Side-chain changes in a nanobody directed at a DUF861 protein

The site considered here asks a binder to satisfy several kinds of chemistry at once. Its strands present aromatic and aliphatic side chains, its loops carry many carboxylates, and basic residues lie among both, so covering nonpolar surface also means accommodating nearby charges. The target is a DUF861 domain-containing protein from an Alphaproteobacteria bacterium, and the binder is a nanobody of 123 residues. All structures and changes in binding described here are computed, and none is measured at the bench.

Target sequence: MKVIPFPTNPLADATWEEVEKERLVSGAPKRAWKSLYSSKSDEFHTGIYECTPGSWHVTYNEDEFCTLIEGRLKMTSEQGDTQEFQAPASFVIPSGYKGTWEALTKLRKFFVIYEKTKS

Starting nanobody: QVQLVESGGGLVQAGGSLRLSCAASGATSRVFSYTWFRQAPGKEREFVAAVNVVNGSTTYLPSVKGRFTISRDNAKNTVYLQMSSLKPEDTAVYYCGGRRLGFGLGPSKYDYWGQGTQVTVSS

Residues are numbered sequentially along each chain, not by an antibody scheme. Each trial alters the best design so far, called the incumbent, and is compared with it.

The first trial makes p.Phe32Tyr + p.Ser33Arg in CDR1, and predicted binding goes up. The binder's Tyr32 lies against the target's Asp42 and His45, as the phenylalanine did. Ser33 had no stable partner, whereas Arg33 forms a salt bridge with Asp42, and the binder's Arg99 switches from that aspartate to the target's Glu115. Pairing more of the acidic surface plausibly helps, although neither change can be credited alone. Both pass into the new incumbent.

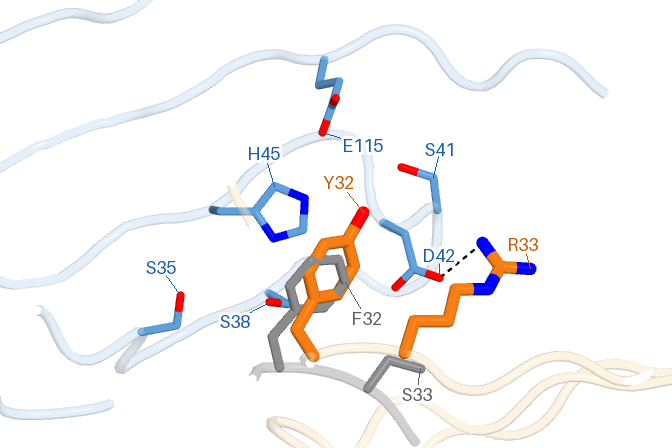
Close-up of p.Phe32Tyr + p.Ser33Arg, with old side chains in gray, new ones in orange, and target residues including Asp42, His45 and Glu115 in blue. Here and below, any dashes link polar atoms that lie close in one sampled model; only those that persist from model to model count as bonds in the text.

The next change is p.Ser29Asn, in CDR1, and the modelled hold on the target is neither tighter nor looser. Either small polar residue only grazes the target's Thr15, so little seems to be at stake. Serine stays.

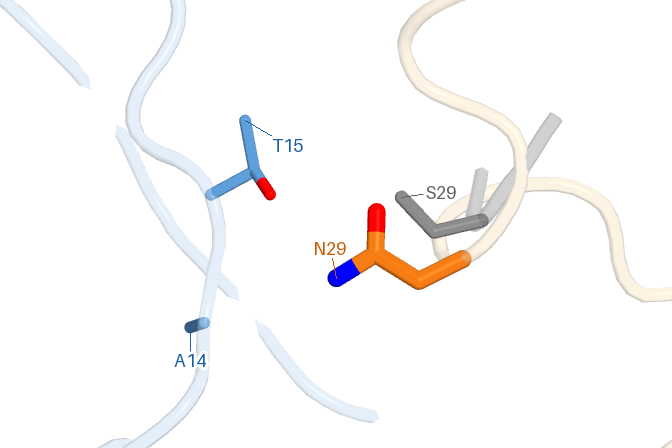
The p.Ser29Asn change beside the target's Ala14 and Thr15.

Against the incumbent, the p.Asn55Trp + p.Arg100Tyr variant is predicted to be the weaker binder. In CDR2, Asn55 hydrogen-bonds to the target backbone at Ser38 and Ser39. Tryptophan keeps the Ser38 bond and spreads over Met1, Tyr37, Ser39 and Lys40, but the binder's neighbouring Val54 loses contact with Ser35 and Ser38. In CDR3, Tyr100 still rests on the target's Trp33 but gives up the arginine's salt bridge to Glu17. The added aromatic surface apparently fails to repay these losses, and the pair is dropped.

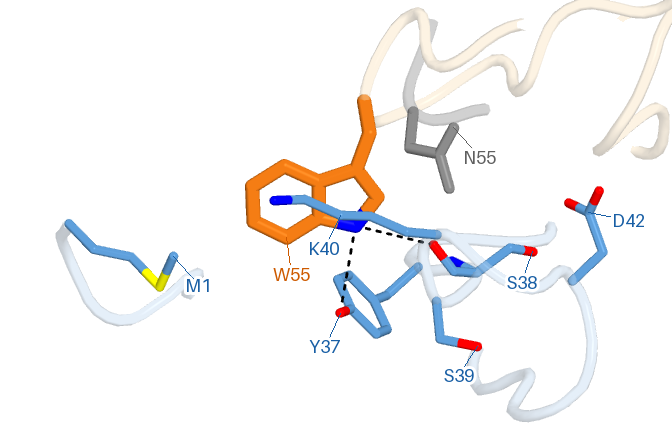
The p.Asn55Trp change with the target's Met1 and Tyr37 to Lys40.

The combination p.Gly104Lys + p.Tyr110Asp, in CDR3, is predicted to be strongly affinity-reducing. In the incumbent, the Gly104 backbone hydrogen-bonds to the target's Thr59 and Glu62, while Tyr110 contacts Glu62 and Glu115. The variant cannot be placed reliably on the target, so its contacts are unknown. Lysine may crowd a close backbone approach, and aspartate may be repelled by the glutamates. Neither is retained.

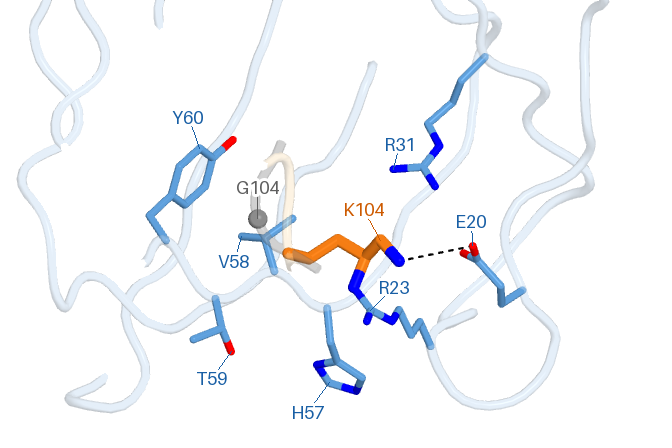
The p.Gly104Lys change with target residues including Arg23, Arg31, Thr59 and Tyr60.

Carrying p.Lys109Arg in CDR3, the nanobody is expected to bind much like the incumbent. Arginine preserves the lysine's salt bridge to the target's Glu20, while coming near the like-charged Arg23. Either cation appears to serve, and lysine remains.

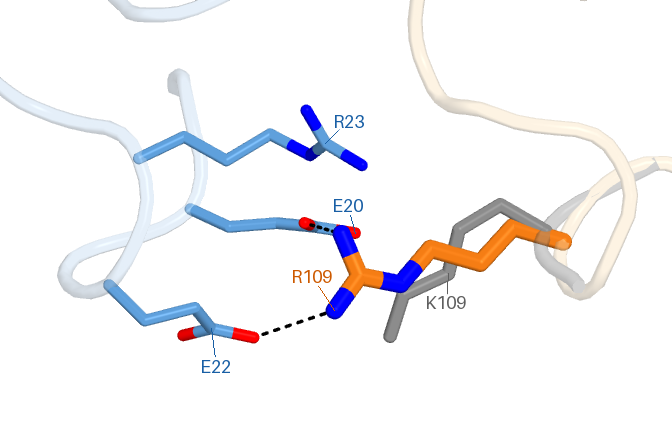
The p.Lys109Arg change near the target's Glu20, Glu22 and Arg23.

Should the binder carry p.Tyr32Ile, its predicted affinity falls sharply. Isoleucine still touches the target's His45 but no longer reaches Asp42, and the binder's Tyr110 parts from Glu62. A short, branched side chain probably cannot cover what the flat ring does, so tyrosine is kept.

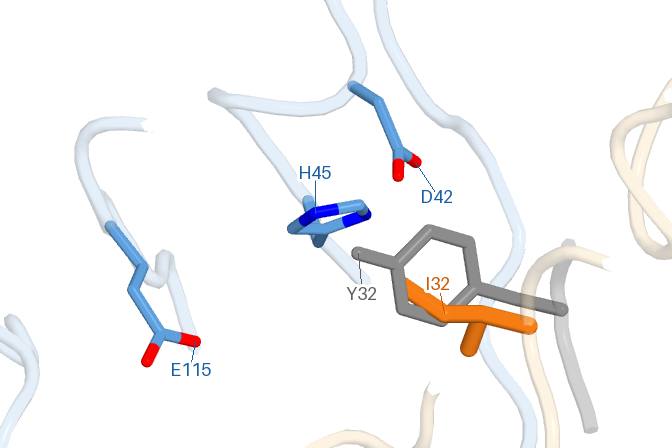
The p.Tyr32Ile change with the target's Asp42, His45 and Glu115.

With p.Asn55His, predicted binding goes down. Histidine retains the hydrogen bond to the target's Ser38 backbone but loses that to Ser39, and the CDR3 backbone also lets go of Glu62. As with tryptophan, a ring seems to match this loop's backbone less well than the compact amide, which stays.

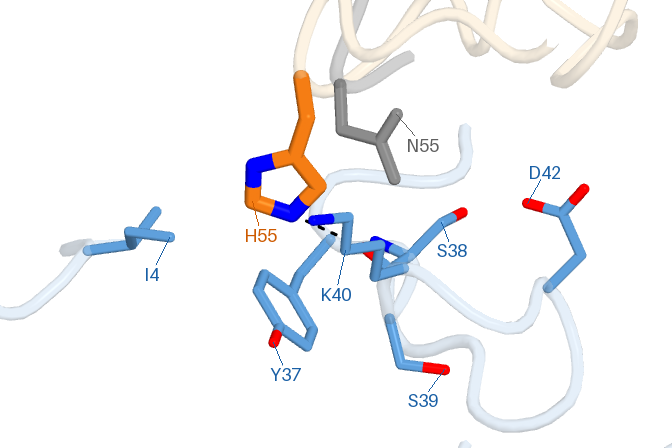
The p.Asn55His change beside the target's Tyr37 to Lys40 and Asp42.

The change that follows is p.Leu105Ile, in CDR3, and the modelled hold on the target is tighter. The backbone hydrogen bond to the target's Arg23 moves from Leu105 to the binder's Gly104, and isoleucine itself only brushes Glu20, Arg23 and Thr59. The binder's Lys109 also loses its salt bridge to Glu20. These contacts do not explain the gain, though branching nearer the backbone may favor a suitable loop shape. The variant becomes the incumbent.

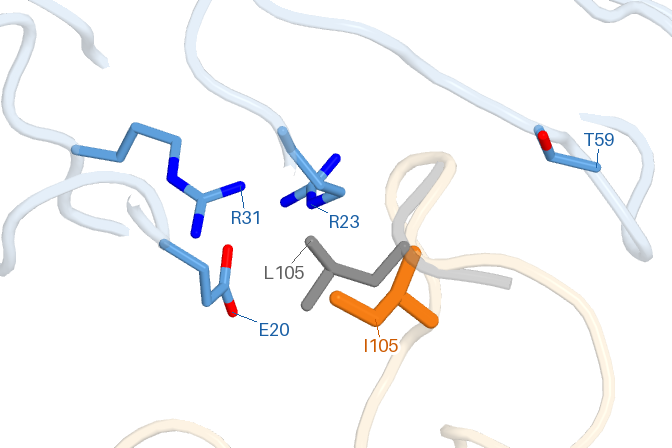
The p.Leu105Ile change among the target's Glu20, Arg23, Arg31 and Thr59.

Against this incumbent, p.Ser29Asn is predicted to give an equally good binder. Serine has no lasting contact here, and asparagine merely skims the target's Thr15 and Trp33. Serine is again retained.

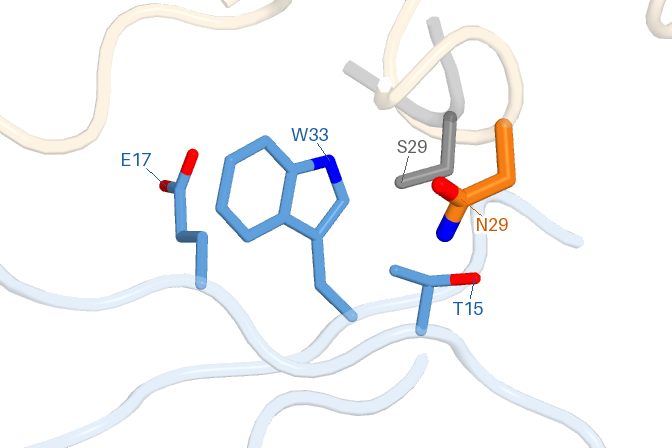
The p.Ser29Asn change near the target's Thr15, Glu17 and Trp33.

The pair p.Asn55Gly + p.Leu101His is computed to be strongly affinity-reducing. Glycine forfeits the bonds to the target's Ser38 and Ser39, and the binder's Val54 slips off Tyr37 and Ser38. In CDR3, His101 meets the same target residues as leucine, namely His45, Phe111 and Ile113, but brings a polar ring to a largely nonpolar patch. Either change could be costly, and both are discarded.

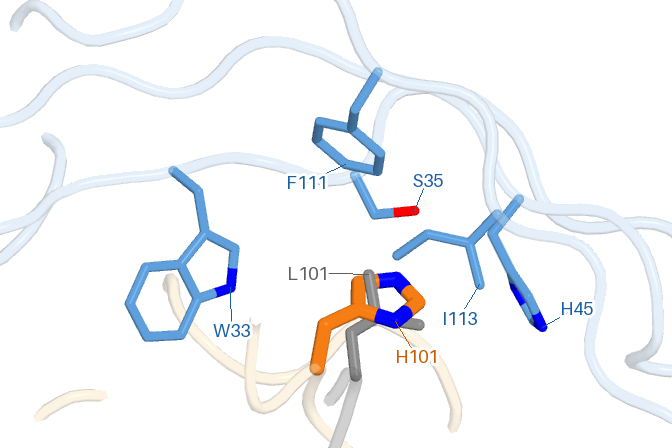
The p.Leu101His change with target residues including His45, Phe111 and Ile113.

Carrying p.Arg99Gly in CDR3, the nanobody is predicted to bind far worse than the incumbent. The salt bridge to the target's Glu115 disappears, and the binder's Gly104 loses its bonds to Arg23 and Glu62. Glycine probably both removes a useful charge and loosens the base of the loop. Arginine stays.

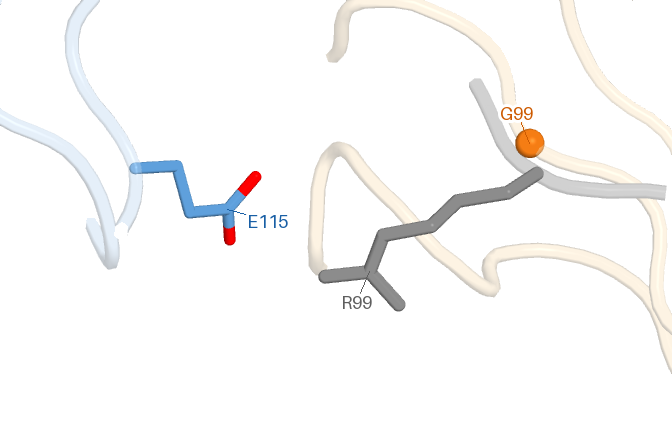
The p.Arg99Gly change beside the target's Glu115.

If the binder takes p.Gly104Arg, its expected affinity drops steeply. Arginine gains a salt bridge to the target's Glu62 and contact with Asn61, but the glycine's backbone bonds to Arg23, Thr59 and Glu62 are gone. The binder's adjacent Phe103 also leaves the target's Phe111 and Ile113. The side chain seems to displace the loop at a cost no ion pair recovers, and it is not adopted.

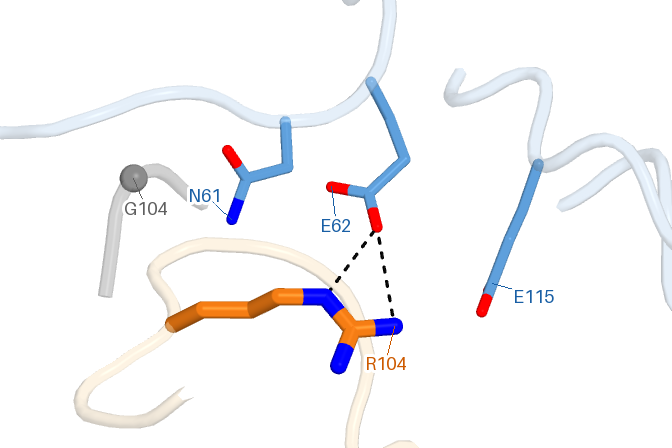
The p.Gly104Arg change, with the old binder laid onto the new pose, near the target's Asn61, Glu62 and Glu115.

With p.Phe103Tyr in CDR3, predicted binding goes down a long way. Both rings sit among the target's Trp33, Tyr49, Glu64, Phe111 and Ile113. However, the backbone bonds from binder residues 103 and 104 to Glu62 are lost, as is the bridge from the binder's Arg99 to Glu115. The mostly hydrophobic pocket may lack room for a hydroxyl, or fail to repay its desolvation. Phenylalanine is kept.

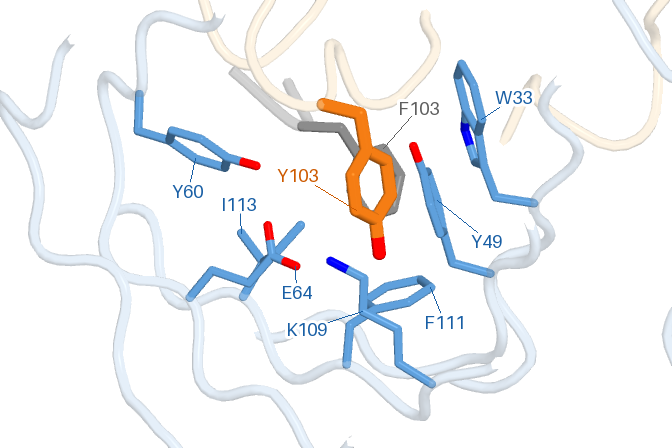
The p.Phe103Tyr change among target residues including Trp33, Tyr49, Glu64, Phe111 and Ile113.

The next change is p.Gly102Arg, also in CDR3, and the modelled hold is looser. Glycine scarcely meets the target's Glu62, whereas arginine forms a salt bridge with Glu115. Meanwhile, hydrogen bonds from the binder's Gly104 to Arg23 and from its Tyr110 to Glu62 break. Disturbing the loop may outweigh the new pairing, and glycine remains.

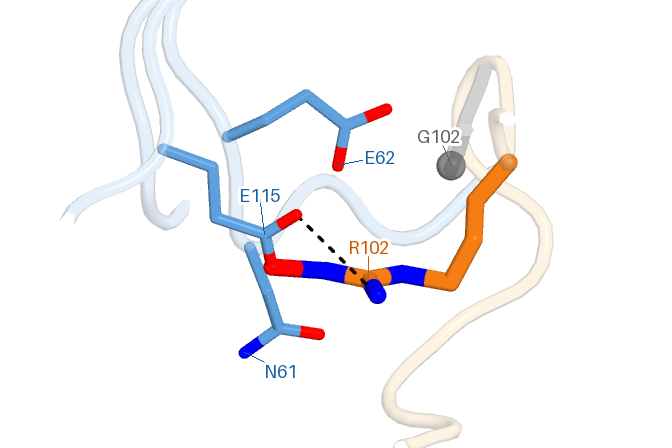
The p.Gly102Arg change near the target's Asn61, Glu62 and Glu115.

Relative to the incumbent, the p.Arg30Thr variant is predicted to be the stronger binder. This CDR1 arginine pairs with the target's Glu17 but also lies close to its Arg31. Threonine sheds both the attraction and the repulsion while staying against Trp33, and the binder's Ser29 gains a hydrogen bond to the Trp33 backbone. Relief of repulsion and a better-seated CDR1 may explain the gain, which comes despite lost CDR3 backbone bonds to Arg23 and Glu62. This variant becomes the incumbent.

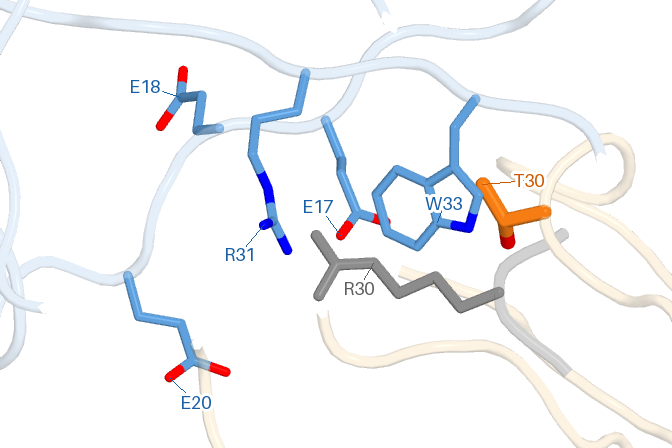
The p.Arg30Thr change with target residues including Glu17, Arg31 and Trp33.

The combination p.Thr30Arg + p.Gly104Ser is predicted to be strongly affinity-reducing. Arg30 recovers its salt bridge to the target's Glu17 along with its proximity to Arg31. Ser104 touches the target's Tyr60 but lacks the glycine's backbone bond to Thr59. The loss exceeds what undoing the previous trial should cost, suggesting that even serine is unwelcome at 104. The incumbent stands.

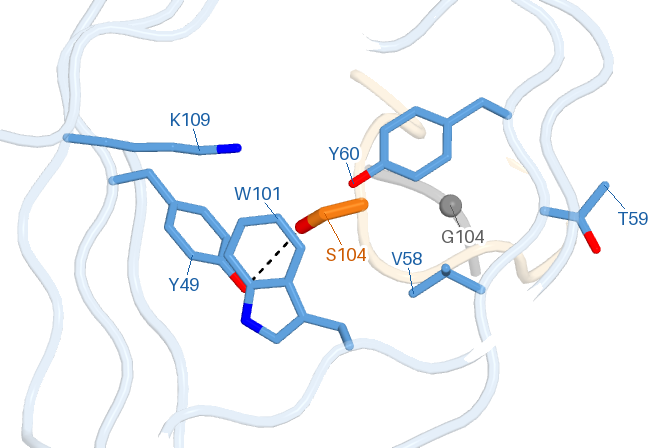
The p.Gly104Ser change with target residues including Tyr49, Thr59 and Tyr60.

Carrying p.Tyr32Ile + p.Lys109Pro, the nanobody is expected to bind far worse than the incumbent. The binder's Tyr32 and Lys109 both now hydrogen-bond to the target's Asp42, and the lysine also forms a salt bridge with it. Isoleucine only grazes Ser35 and His45, and proline finds no stable partner. Since Ile32 was already costly alone, the share due to proline is unclear. Neither is kept.

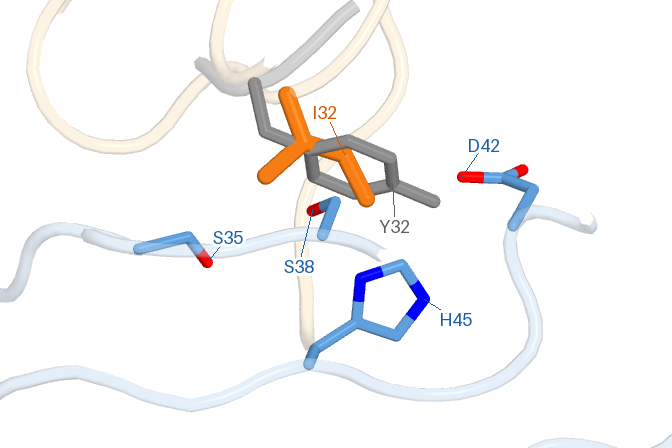
The p.Tyr32Ile change with the target's Ser35, Ser38, Asp42 and His45.

Should the binder carry p.Val54Asn + p.Gly104Val, its predicted affinity falls sharply. In CDR2, Val54 lies along the target's Ser35 to Ser38, and asparagine keeps contact with Leu36 and Tyr37 while hydrogen-bonding to both serines. Val104 loses the Thr59 backbone bond and meets the target's Arg23 and Trp33 instead. The result fits the other replacements of Gly104, so Asn54 cannot be judged separately. Both are dropped.

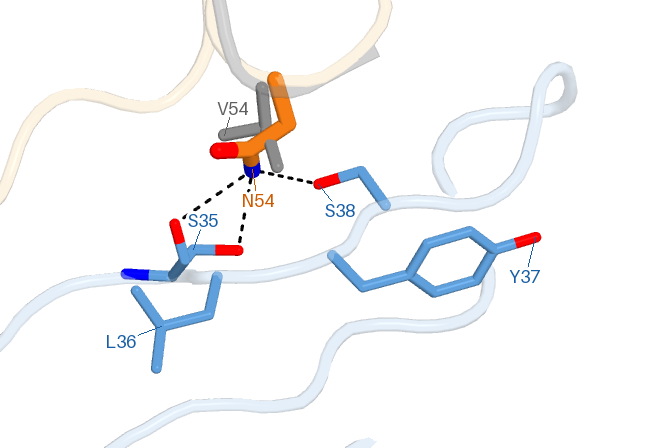
The p.Val54Asn change along the target's Ser35 to Ser38.

The best design overall therefore carries p.Arg30Thr + p.Phe32Tyr + p.Ser33Arg + p.Leu105Ile. It is predicted to bind far better than the starting nanobody, and its interface is modelled with confidence.

Final nanobody: QVQLVESGGGLVQAGGSLRLSCAASGATSTVYRYTWFRQAPGKEREFVAAVNVVNGSTTYLPSVKGRFTISRDNAKNTVYLQMSSLKPEDTAVYYCGGRRLGFGIGPSKYDYWGQGTQVTVSS

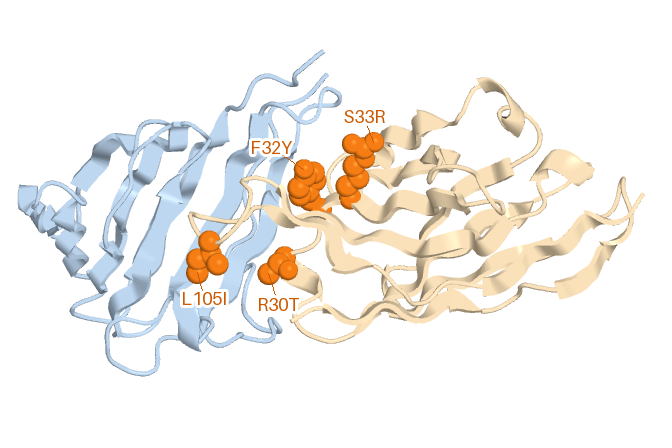
The whole final complex, with the target in pale blue, the binder in pale orange, and side chains that differ from the start as orange spheres.

The predictions favor a binder whose CDR3 sets Phe103 among the target's Trp33, Tyr49, Phe111 and Ile113, with nonpolar Leu101 against His45 and Phe111. Glycines at binder positions 102 and 104 are preferred, the latter pairing backbone to backbone with the target's Thr59, and isoleucine is favored over leucine at 105. Around the target's Asp42, the preferred arrangement is an aromatic residue at binder position 32 with the cations Arg33, Arg99 and Lys109, although the latter two change partners between models. Small, neutral Thr30 suits the surface beside the target's Trp33 and Arg31, while the binder's Val54 and Asn55 follow the stretch around Ser38. Position 29 accepts serine or asparagine.

The predictions disfavor a hydroxyl on the ring at 103, any of the side chains tried at 104, isoleucine at 32, loss of Arg99 and replacement of Asn55. They also caution against adding arginine merely because a carboxylate is within reach, since at binder positions 30, 102 and 104 it makes a salt bridge and still gives weaker predicted binding than a small, uncharged residue.